# Fitting an antibody to a site of mixed chemistry

How does one binding surface suit exposed hydrocarbon, polar loops and opposite charges side by side? Nonpolar groups favor burial, while charged ones give up their water only for a good partner. This is the problem a site on the YecH family protein of *Photobacterium sanguinicancri* poses to an antibody Fv.

Target sequence: MTESVHAHNVLNMLLEDGADFTLASLRQAVVTQFGDDVRFYTCSQQGLTFDALLAFLLDRRKVIQDGDKITANRDRMCSH

Starting Fv: VH: QVQLVQSGAEVKKPGSSVKVSCKASGGSIRDGAVSWVRQAPGQGLEWMGGIFPFLGILNYAQKFQGRVTITADESTSTAYMELSSLRSEDTAVYYCARSNTGQYGFFAIWGQGTMVTVSS VL: DIQMTQSPSTLSASVGDRVTITCRASRDIEEGLAWYQQKPGKAPKLLIYLADELESGVPSRFSGSGSGTEFTLTISSLQPDDFATYYCQQSFDLSGLTFGGGTKVEIK

A model of the two together, with the target as the first chain:
């Protein structure tokens, strides 16, 4: 609960060479790396669940959904 | 080419409930959030809540918390909004609106609206 | 909730005029802002999303600008089809989306 993870960590996972994530596999990777109780922060928001963070990133088109696949949008990468 | 078709107009008495349906054709309701927005006669737009089945997200506007229930049936591509304990000030046109794929809060596609009249 | 204040509430203009509508957020919403057009008896129509992105099929005379707390919708040369009411809407707080009060653009 005091251990918040910066949202850019999720973007970094999506940016790795050979990344091939669905929502399910990305969620599992996040749980494996950060725990199932993880919360995220951005410059402007705190306490986000993974799903709330992803909704925000999708809405900003920093992340793109194509069916069940999720990819980073390199043209819109976050400037803090 | 997603299209949203809503159920027909309703006349209700105070204290009752109304359930409005919103059926998507030409696409699914899974991949873009579906929101409910109402507009009282001569008034502005008011967001009531939204559901994003892809992420399992369901949010209600604070004003409607406890009175509104939003659901989605992916097998029939239909979303529903139920508003309980109706009052005369709930008389409005109720719209469903869907965001573009992957988005939550930018309503690209709108249903035709459903007039709900609450009168004693 | 994030409060969205539009100005003016009503605007009289002639065909060919440059029209500017302002929307102000009660807190920093970054670029999480949309603009809609609504004509009487019709559902709203999305014009602009992410503050300055033109929705597909929307005429190029519409443009959006701003970030943070101050946003504008501009119609570069008003056409007869543009007499309508315009709403801004924030999509920054996804648990509580809010609209501005609207700006009615009327024929002068």

Every structure and every effect on binding here is computed, not measured. H: and L: mark the binder's heavy and light chains, each numbered sequentially; target residues have no prefix. Each round edits the parent, the best design so far.

At the start, CDR-H2 lies against L23, L54, A55 and I70, CDR-H3 hydrogen-bonds to helical D59, and the light chain meets S44, Q45, F56 and several arginines.

## Round 1: L:F92→H

Would this variant bind more weakly than the parent, or more strongly?

Prediction: More strongly, most likely. In CDR-L3, phenylalanine rests against S44, Q45 and F56. Histidine still touches the last two and hydrogen-bonds to S44 and R60, suggesting that this polar corner rewards a polar partner. The variant becomes the parent.

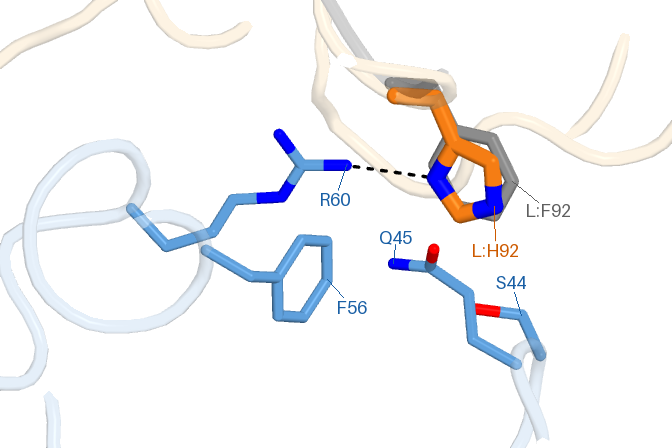
L:F92→H beside S44, Q45, F56 and R60, with the old side chain gray, the new one orange and target residues blue. In every panel, a dashed line is a polar contact in that particular model; the discussion ignores those that don't recur across predictions.

## Round 2: H:T101→P, L:E30→D, L:H92→D, L:L94→F

Does this variant bind less well than the parent?

Prediction: Yes, less well. L:D92 forms a salt bridge with R60, but L:E31 trades R60 for R76, and the shorter L:D30 loses S44. H:P101 preserves a backbone bond to R61, while L:F94 adds contact with D59. No single edit can be blamed, and the parent stays.

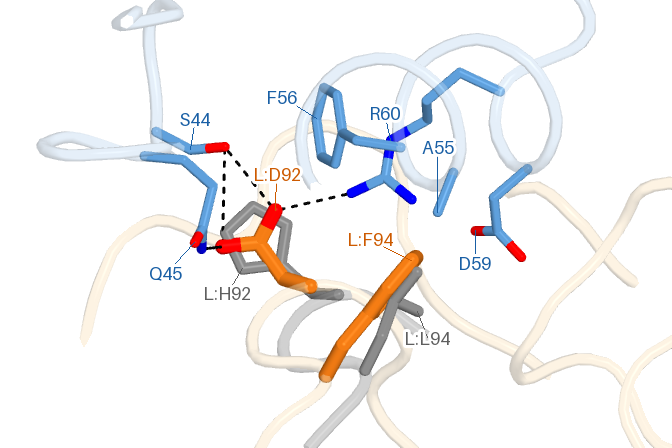
L:H92→D and L:L94→F near S44, Q45, A55, F56, D59 and R60.

## Round 3: H:F52→Y, H:F54→I

How does predicted affinity change with this CDR-H2 pair?

Prediction: It falls sharply. Tyrosine gains a hydrogen bond to Q65, but isoleucine touches D68 instead of L23, Q65 and I70. Losing the ring's broad packing plausibly outweighs the new bond.

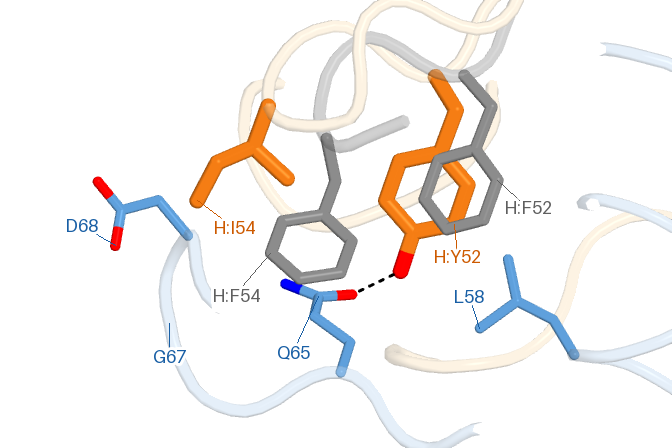
H:F54→I and H:F52→Y near L58, Q65 and D68, with the parent overlaid on the new pose.

## Round 4: H:F54→S, H:T101→H, H:Q103→D, L:H92→W

What is the consequence for binding?

Prediction: Greatly reduced binding. The variant cannot be placed reliably, so its contacts are unknown. The edits remove the ring covering L23 and I70 and replace side chains that hydrogen-bond to D59, R60 and R61; any could matter.

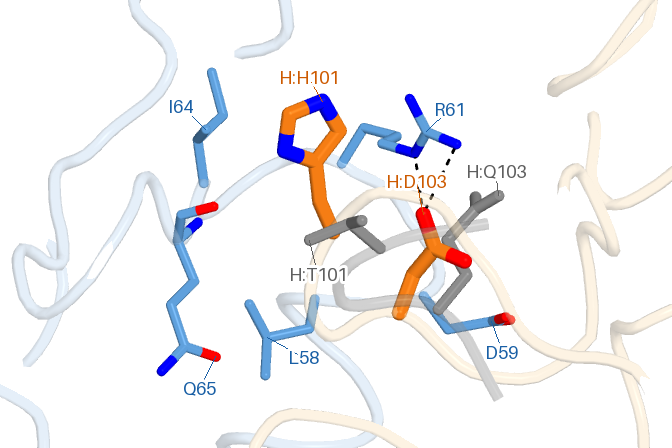
H:Q103→D and H:T101→H with L58, D59, R61, I64 and Q65.

## Round 5: L:E31→D, L:S91→Y

After these edits, how does the binder compare with the parent?

Prediction: It binds better. In CDR-L1, glutamate pairs with R60 alone, whereas aspartate bridges R60 and R76. In CDR-L3, tyrosine exchanges hydrogen bonds to D59 and R60 for packing against D59. Better charge pairing, added surface or both may explain the gain. Both edits carry forward.

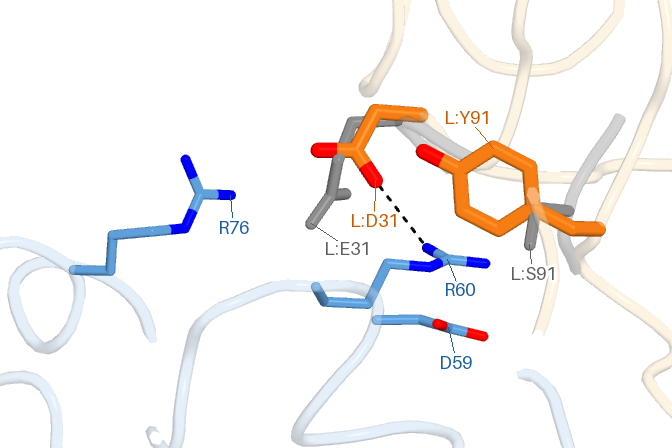
L:E31→D and L:S91→Y beside D59, R60 and R76.

## Round 6: H:R30→N, H:L55→Q

With this pair, would the complex be more or less stable?

Prediction: Much less stable. Asparagine gives up the CDR-H1 salt bridge to D68. Glutamine lies against D51, leaving leucine's patch of L23, L54 and A55, which probably offers an amide little.

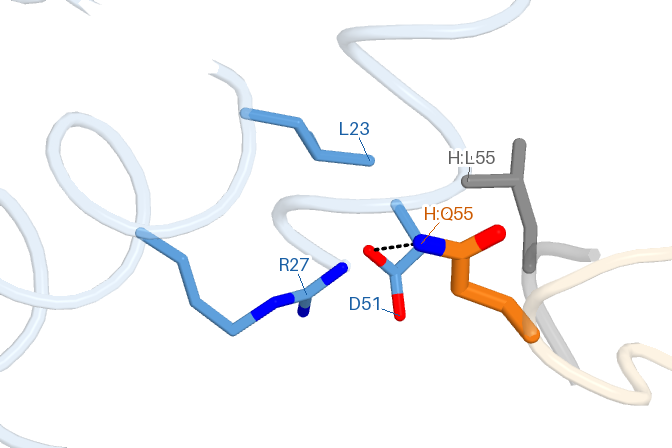
H:L55→Q near L23, R27 and D51, with the parent overlaid on the new pose.

## Round 7: H:L55→I, H:T101→K, H:Y104→E, L:D31→Y

Would binding be weaker than the parent's, or stronger?

Prediction: Far weaker, most likely. The pose shifts: H:I55 lands by Q45 and L48, and H:F54 leaves L23, Q65 and I70. L:Y31 touches R76 but, being uncharged, cannot replace aspartate's salt bridges. Both hydrophobic and charged anchors appear disturbed.

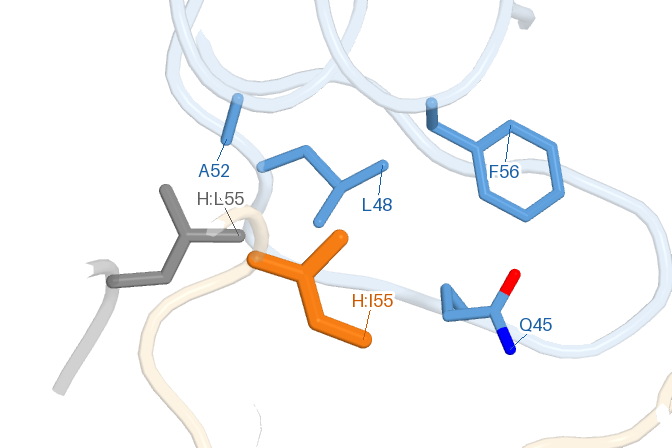
H:L55→I near Q45, L48, A52 and F56, with the parent overlaid on the new pose.

## Round 8: H:F106→I, L:Y91→R

Does this variant bind less well than the parent?

Prediction: Yes, far less well. H:I106, like the phenylalanine, only grazes the target. Arginine pairs with D59 but sits near positive R60, and H:Y104 and H:G105 lose their backbone bonds to D59. A salt bridge may cost more than it brings.

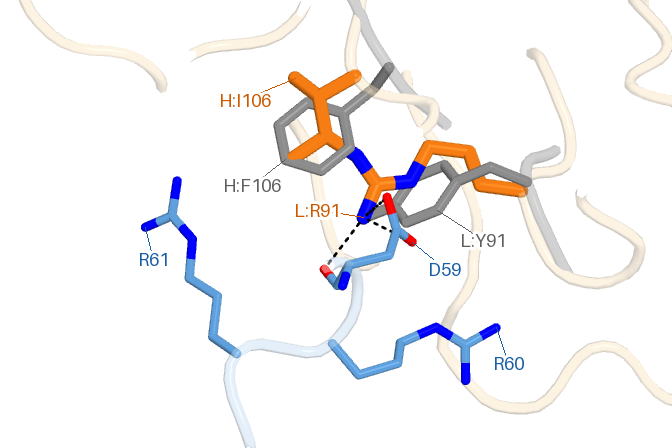
L:Y91→R and H:F106→I beside D59, R60 and R61.

## Round 9: H:R30→Y, H:F54→H, H:L55→R, L:H92→E

What happens to predicted affinity?

Prediction: It falls. L:E92 forms a salt bridge with R60, but H:Y30 loses the bridge to D68, H:H54 finds no lasting contact, and H:R55 leaves the hydrophobic patch for D51. The heavy-chain losses likely dominate.

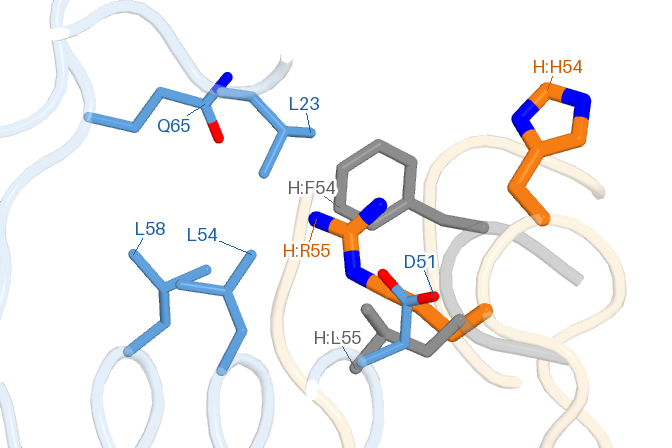
H:L55→R and H:F54→H near L23, D51, L54 and Q65, with the parent overlaid on the new pose.

## Round 10: H:D31→N, H:P53→L, L:R27→H, L:H92→D

What do these edits mean for binding?

Prediction: Enhanced binding. L:D92 turns histidine's hydrogen bond with R60 into a salt bridge and hydrogen-bonds to S44 and Q45. H:N31 preserves the bond to Q65; the other two positions lack steady contact before and after. The aspartate is a tempting explanation, but it is not isolated and also appears in round 2's losing set. All four edits enter the parent.

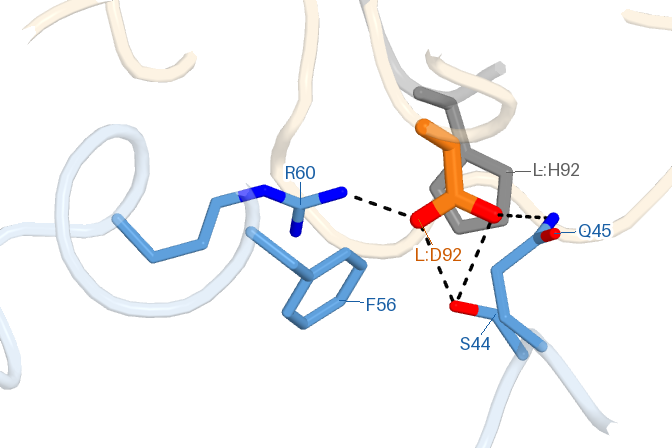
L:H92→D beside S44, Q45, F56 and R60.

## Round 11: H:I57→L, H:Y104→L, L:E30→F, L:D31→R

How does this binder compare with the parent?

Prediction: It binds far worse. No trustworthy pose emerges. In the parent, both CDR-L1 acids pair with R60, and L:D31 also with R76, so removing one charge and reversing the other is a plausible cause.

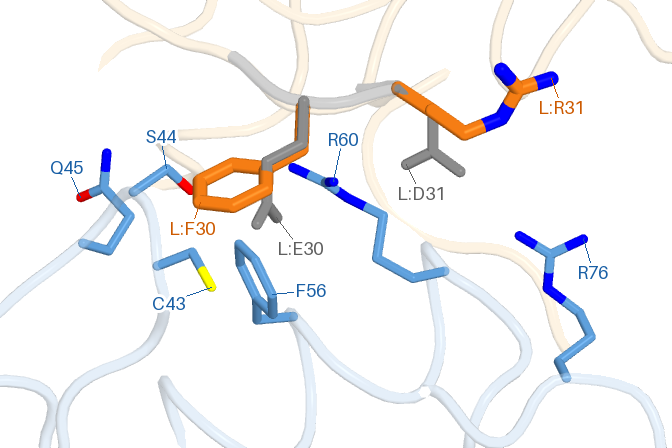
L:E30→F and L:D31→R near S44, R60 and R76, with the variant overlaid on the parent's pose.

## Round 12: H:A108→D, L:E30→D, L:D92→Q, L:L97→V

Would these edits make the complex more or less stable?

Prediction: Less stable. L:Q92 offers R60 a hydrogen bond in place of a salt bridge, and the shortened L:D30 hardly reaches it. H:D108 and L:V97 make no steady contact. Weakened charge pairing seems the likeliest reason.

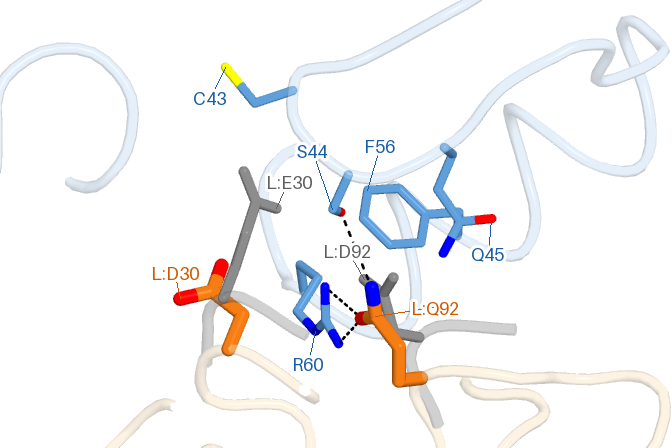
L:D92→Q and L:E30→D near S44, Q45 and R60.

## Round 13: H:F54→P, H:G102→A, H:F106→G, L:L94→V

Would this variant hold the target more weakly or more strongly?

Prediction: Far more weakly, most likely. Its placement is too uncertain to read. The edits shrink side chains that cover L23, I70, D59, A55 and F56, and replace a glycine whose backbone bonds to Q65. Lost packing may contribute.

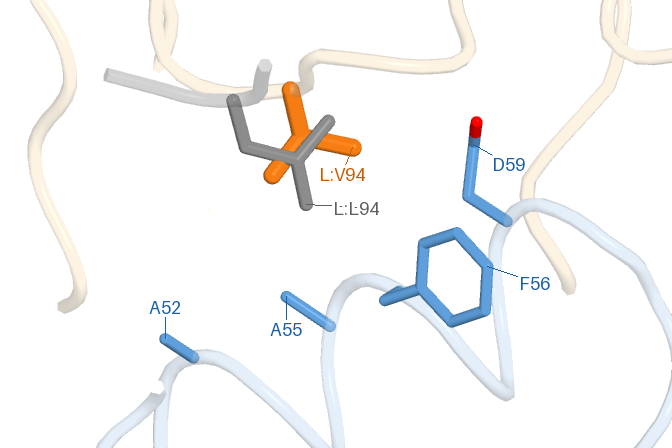
L:L94→V with A52, A55, F56 and D59.

## Round 14: H:T101→P

Does this variant bind less well than the parent?

Prediction: Yes, less well. Threonine only brushes Q65, and proline has no steady contact. Yet neighboring H:G102 and H:Q103 lose hydrogen bonds to Q65 and L58. Proline's constrained backbone may reshape CDR-H3, and new packing by H:Y104 does not compensate.

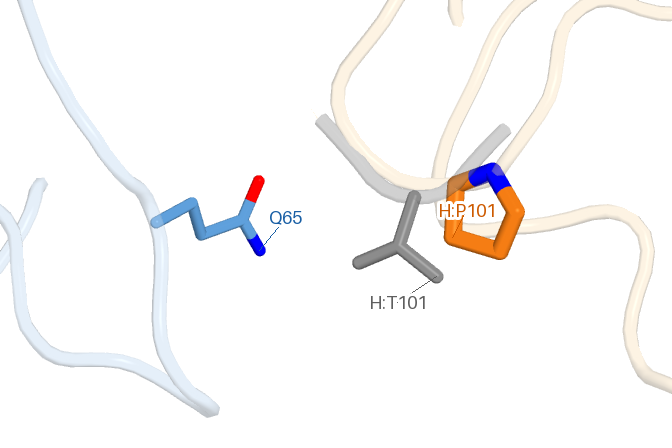
H:T101→P near Q65.

## Round 15: H:Y104→F, H:F106→W, L:G32→A, L:D92→R

Which way does predicted affinity move?

Prediction: It drops steeply. H:F104 retains the backbone bond to D59, H:W106 loses most contact with it, and L:A32, like glycine, skims R60. L:R92 forfeits the salt bridge to R60, and a positive charge probably suits that neighborhood poorly.

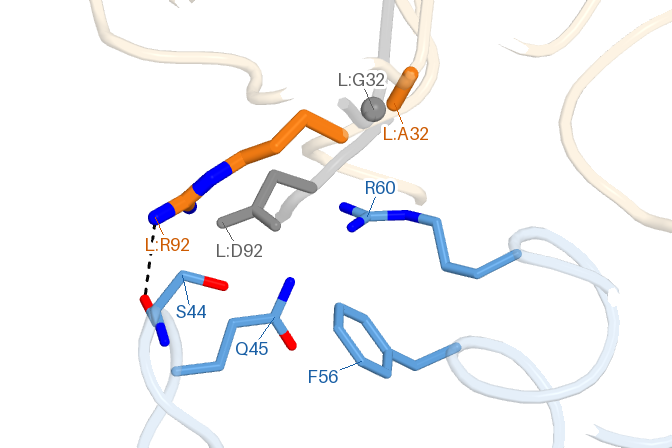
L:D92→R and L:G32→A beside S44, Q45, F56 and R60.

## Round 16: H:S99→A, H:T101→P

What does this pair do to binding?

Prediction: Greatly reduced binding. Neither new residue steadily touches the target, yet H:N31 and H:G102 lose their bonds to Q65. The loss exceeds that from proline alone, hinting that H:S99 supports the loop, though the contacts do not show how.

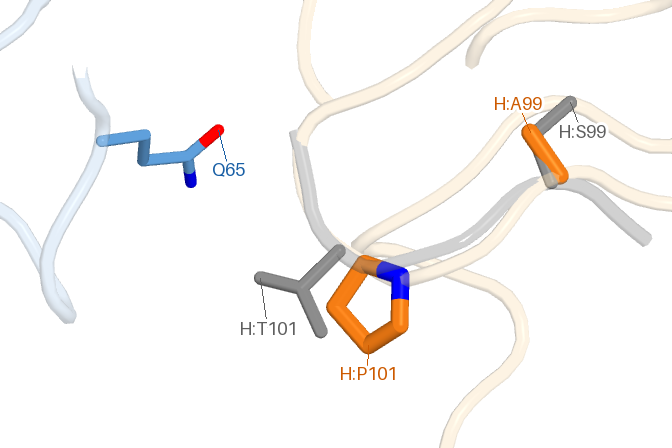
H:T101→P and H:S99→A with Q65.

## Round 17: H:L55→P

Following this edit, how does the binder compare with the parent?

Prediction: It binds far worse. Proline loses leucine's contacts with L23, L54 and A55, and adjacent H:F54 comes away from Q65 and I70. This lone edit shows that the position matters, probably through both packing and loop shape.

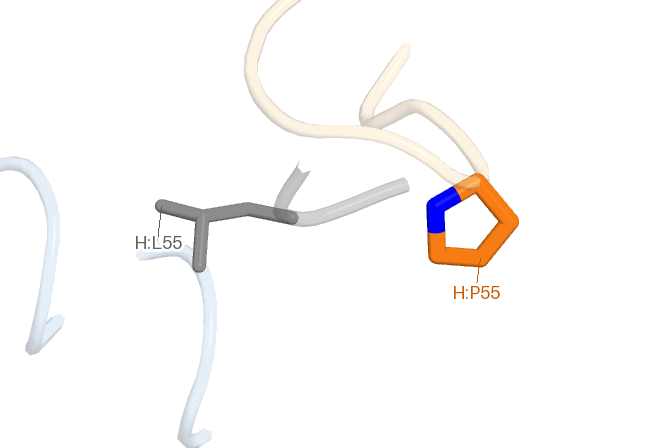
H:L55→P, with the parent overlaid on the new pose and no target residue near enough to draw.

## Round 18: H:I57→L, H:Q103→R, H:Y104→R, L:Y91→S

Would the complex become more or less stable?

Prediction: Much less stable. H:L57 still meets D51, H:R104 keeps the backbone bond to D59, and L:S91 swaps packing on D59 for a hydrogen bond. H:R103 loses glutamine's bond to the L58 backbone and approaches R61, where repulsion may contribute.

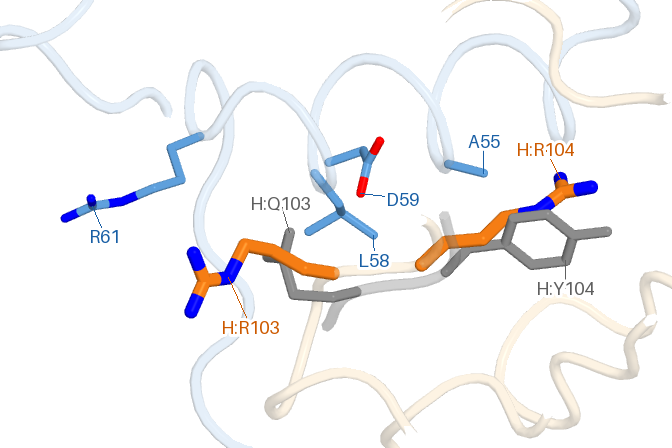
H:Q103→R and H:Y104→R near A55, L58, D59 and R61.

## What does this target want?

The best design is that of round 10, predicted to bind far better than the start. It carries H:D31→N, H:P53→L, L:R27→H, L:E31→D, L:S91→Y and L:F92→D.

Final Fv: VH: QVQLVQSGAEVKKPGSSVKVSCKASGGSIRNGAVSWVRQAPGQGLEWMGGIFLFLGILNYAQKFQGRVTITADESTSTAYMELSSLRSEDTAVYYCARSNTGQYGFFAIWGQGTMVTVSS VL: DIQMTQSPSTLSASVGDRVTITCRASHDIEDGLAWYQQKPGKAPKLLIYLADELESGVPSRFSGSGSGTEFTLTISSLQPDDFATYYCQQYDDLSGLTFGGGTKVEIK

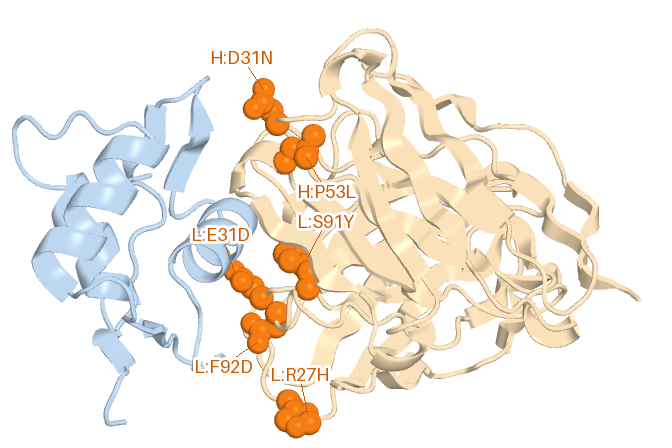
The final complex, with the target pale blue, the binder pale orange and side chains changed from the start as orange spheres.

Most edits come in groups, so the lessons for single positions are largely inferences. On the light chain, the predictions favor acids facing the arginines: L:E30, with its full reach, at R60; L:D31 between R60 and R76; and L:D92 joining R60 to S44 and Q45. Nearby, L:Y91 and L:L94 supply packing against the helix.

On the heavy chain, they favor aromatic H:F54 and aliphatic H:L55 over the hydrophobic patch around L23. They also favor a CDR-H3 whose backbone bonds to Q65 through H:G102 and to D59 through H:Y104 and H:G105, with neutral H:Q103 reaching L58.

They disfavor prolines at H:55 and H:101, smaller or polar replacements on the hydrophobic patch, and new positive charges beside R60, R61 or R76, even when D59 offers a salt bridge.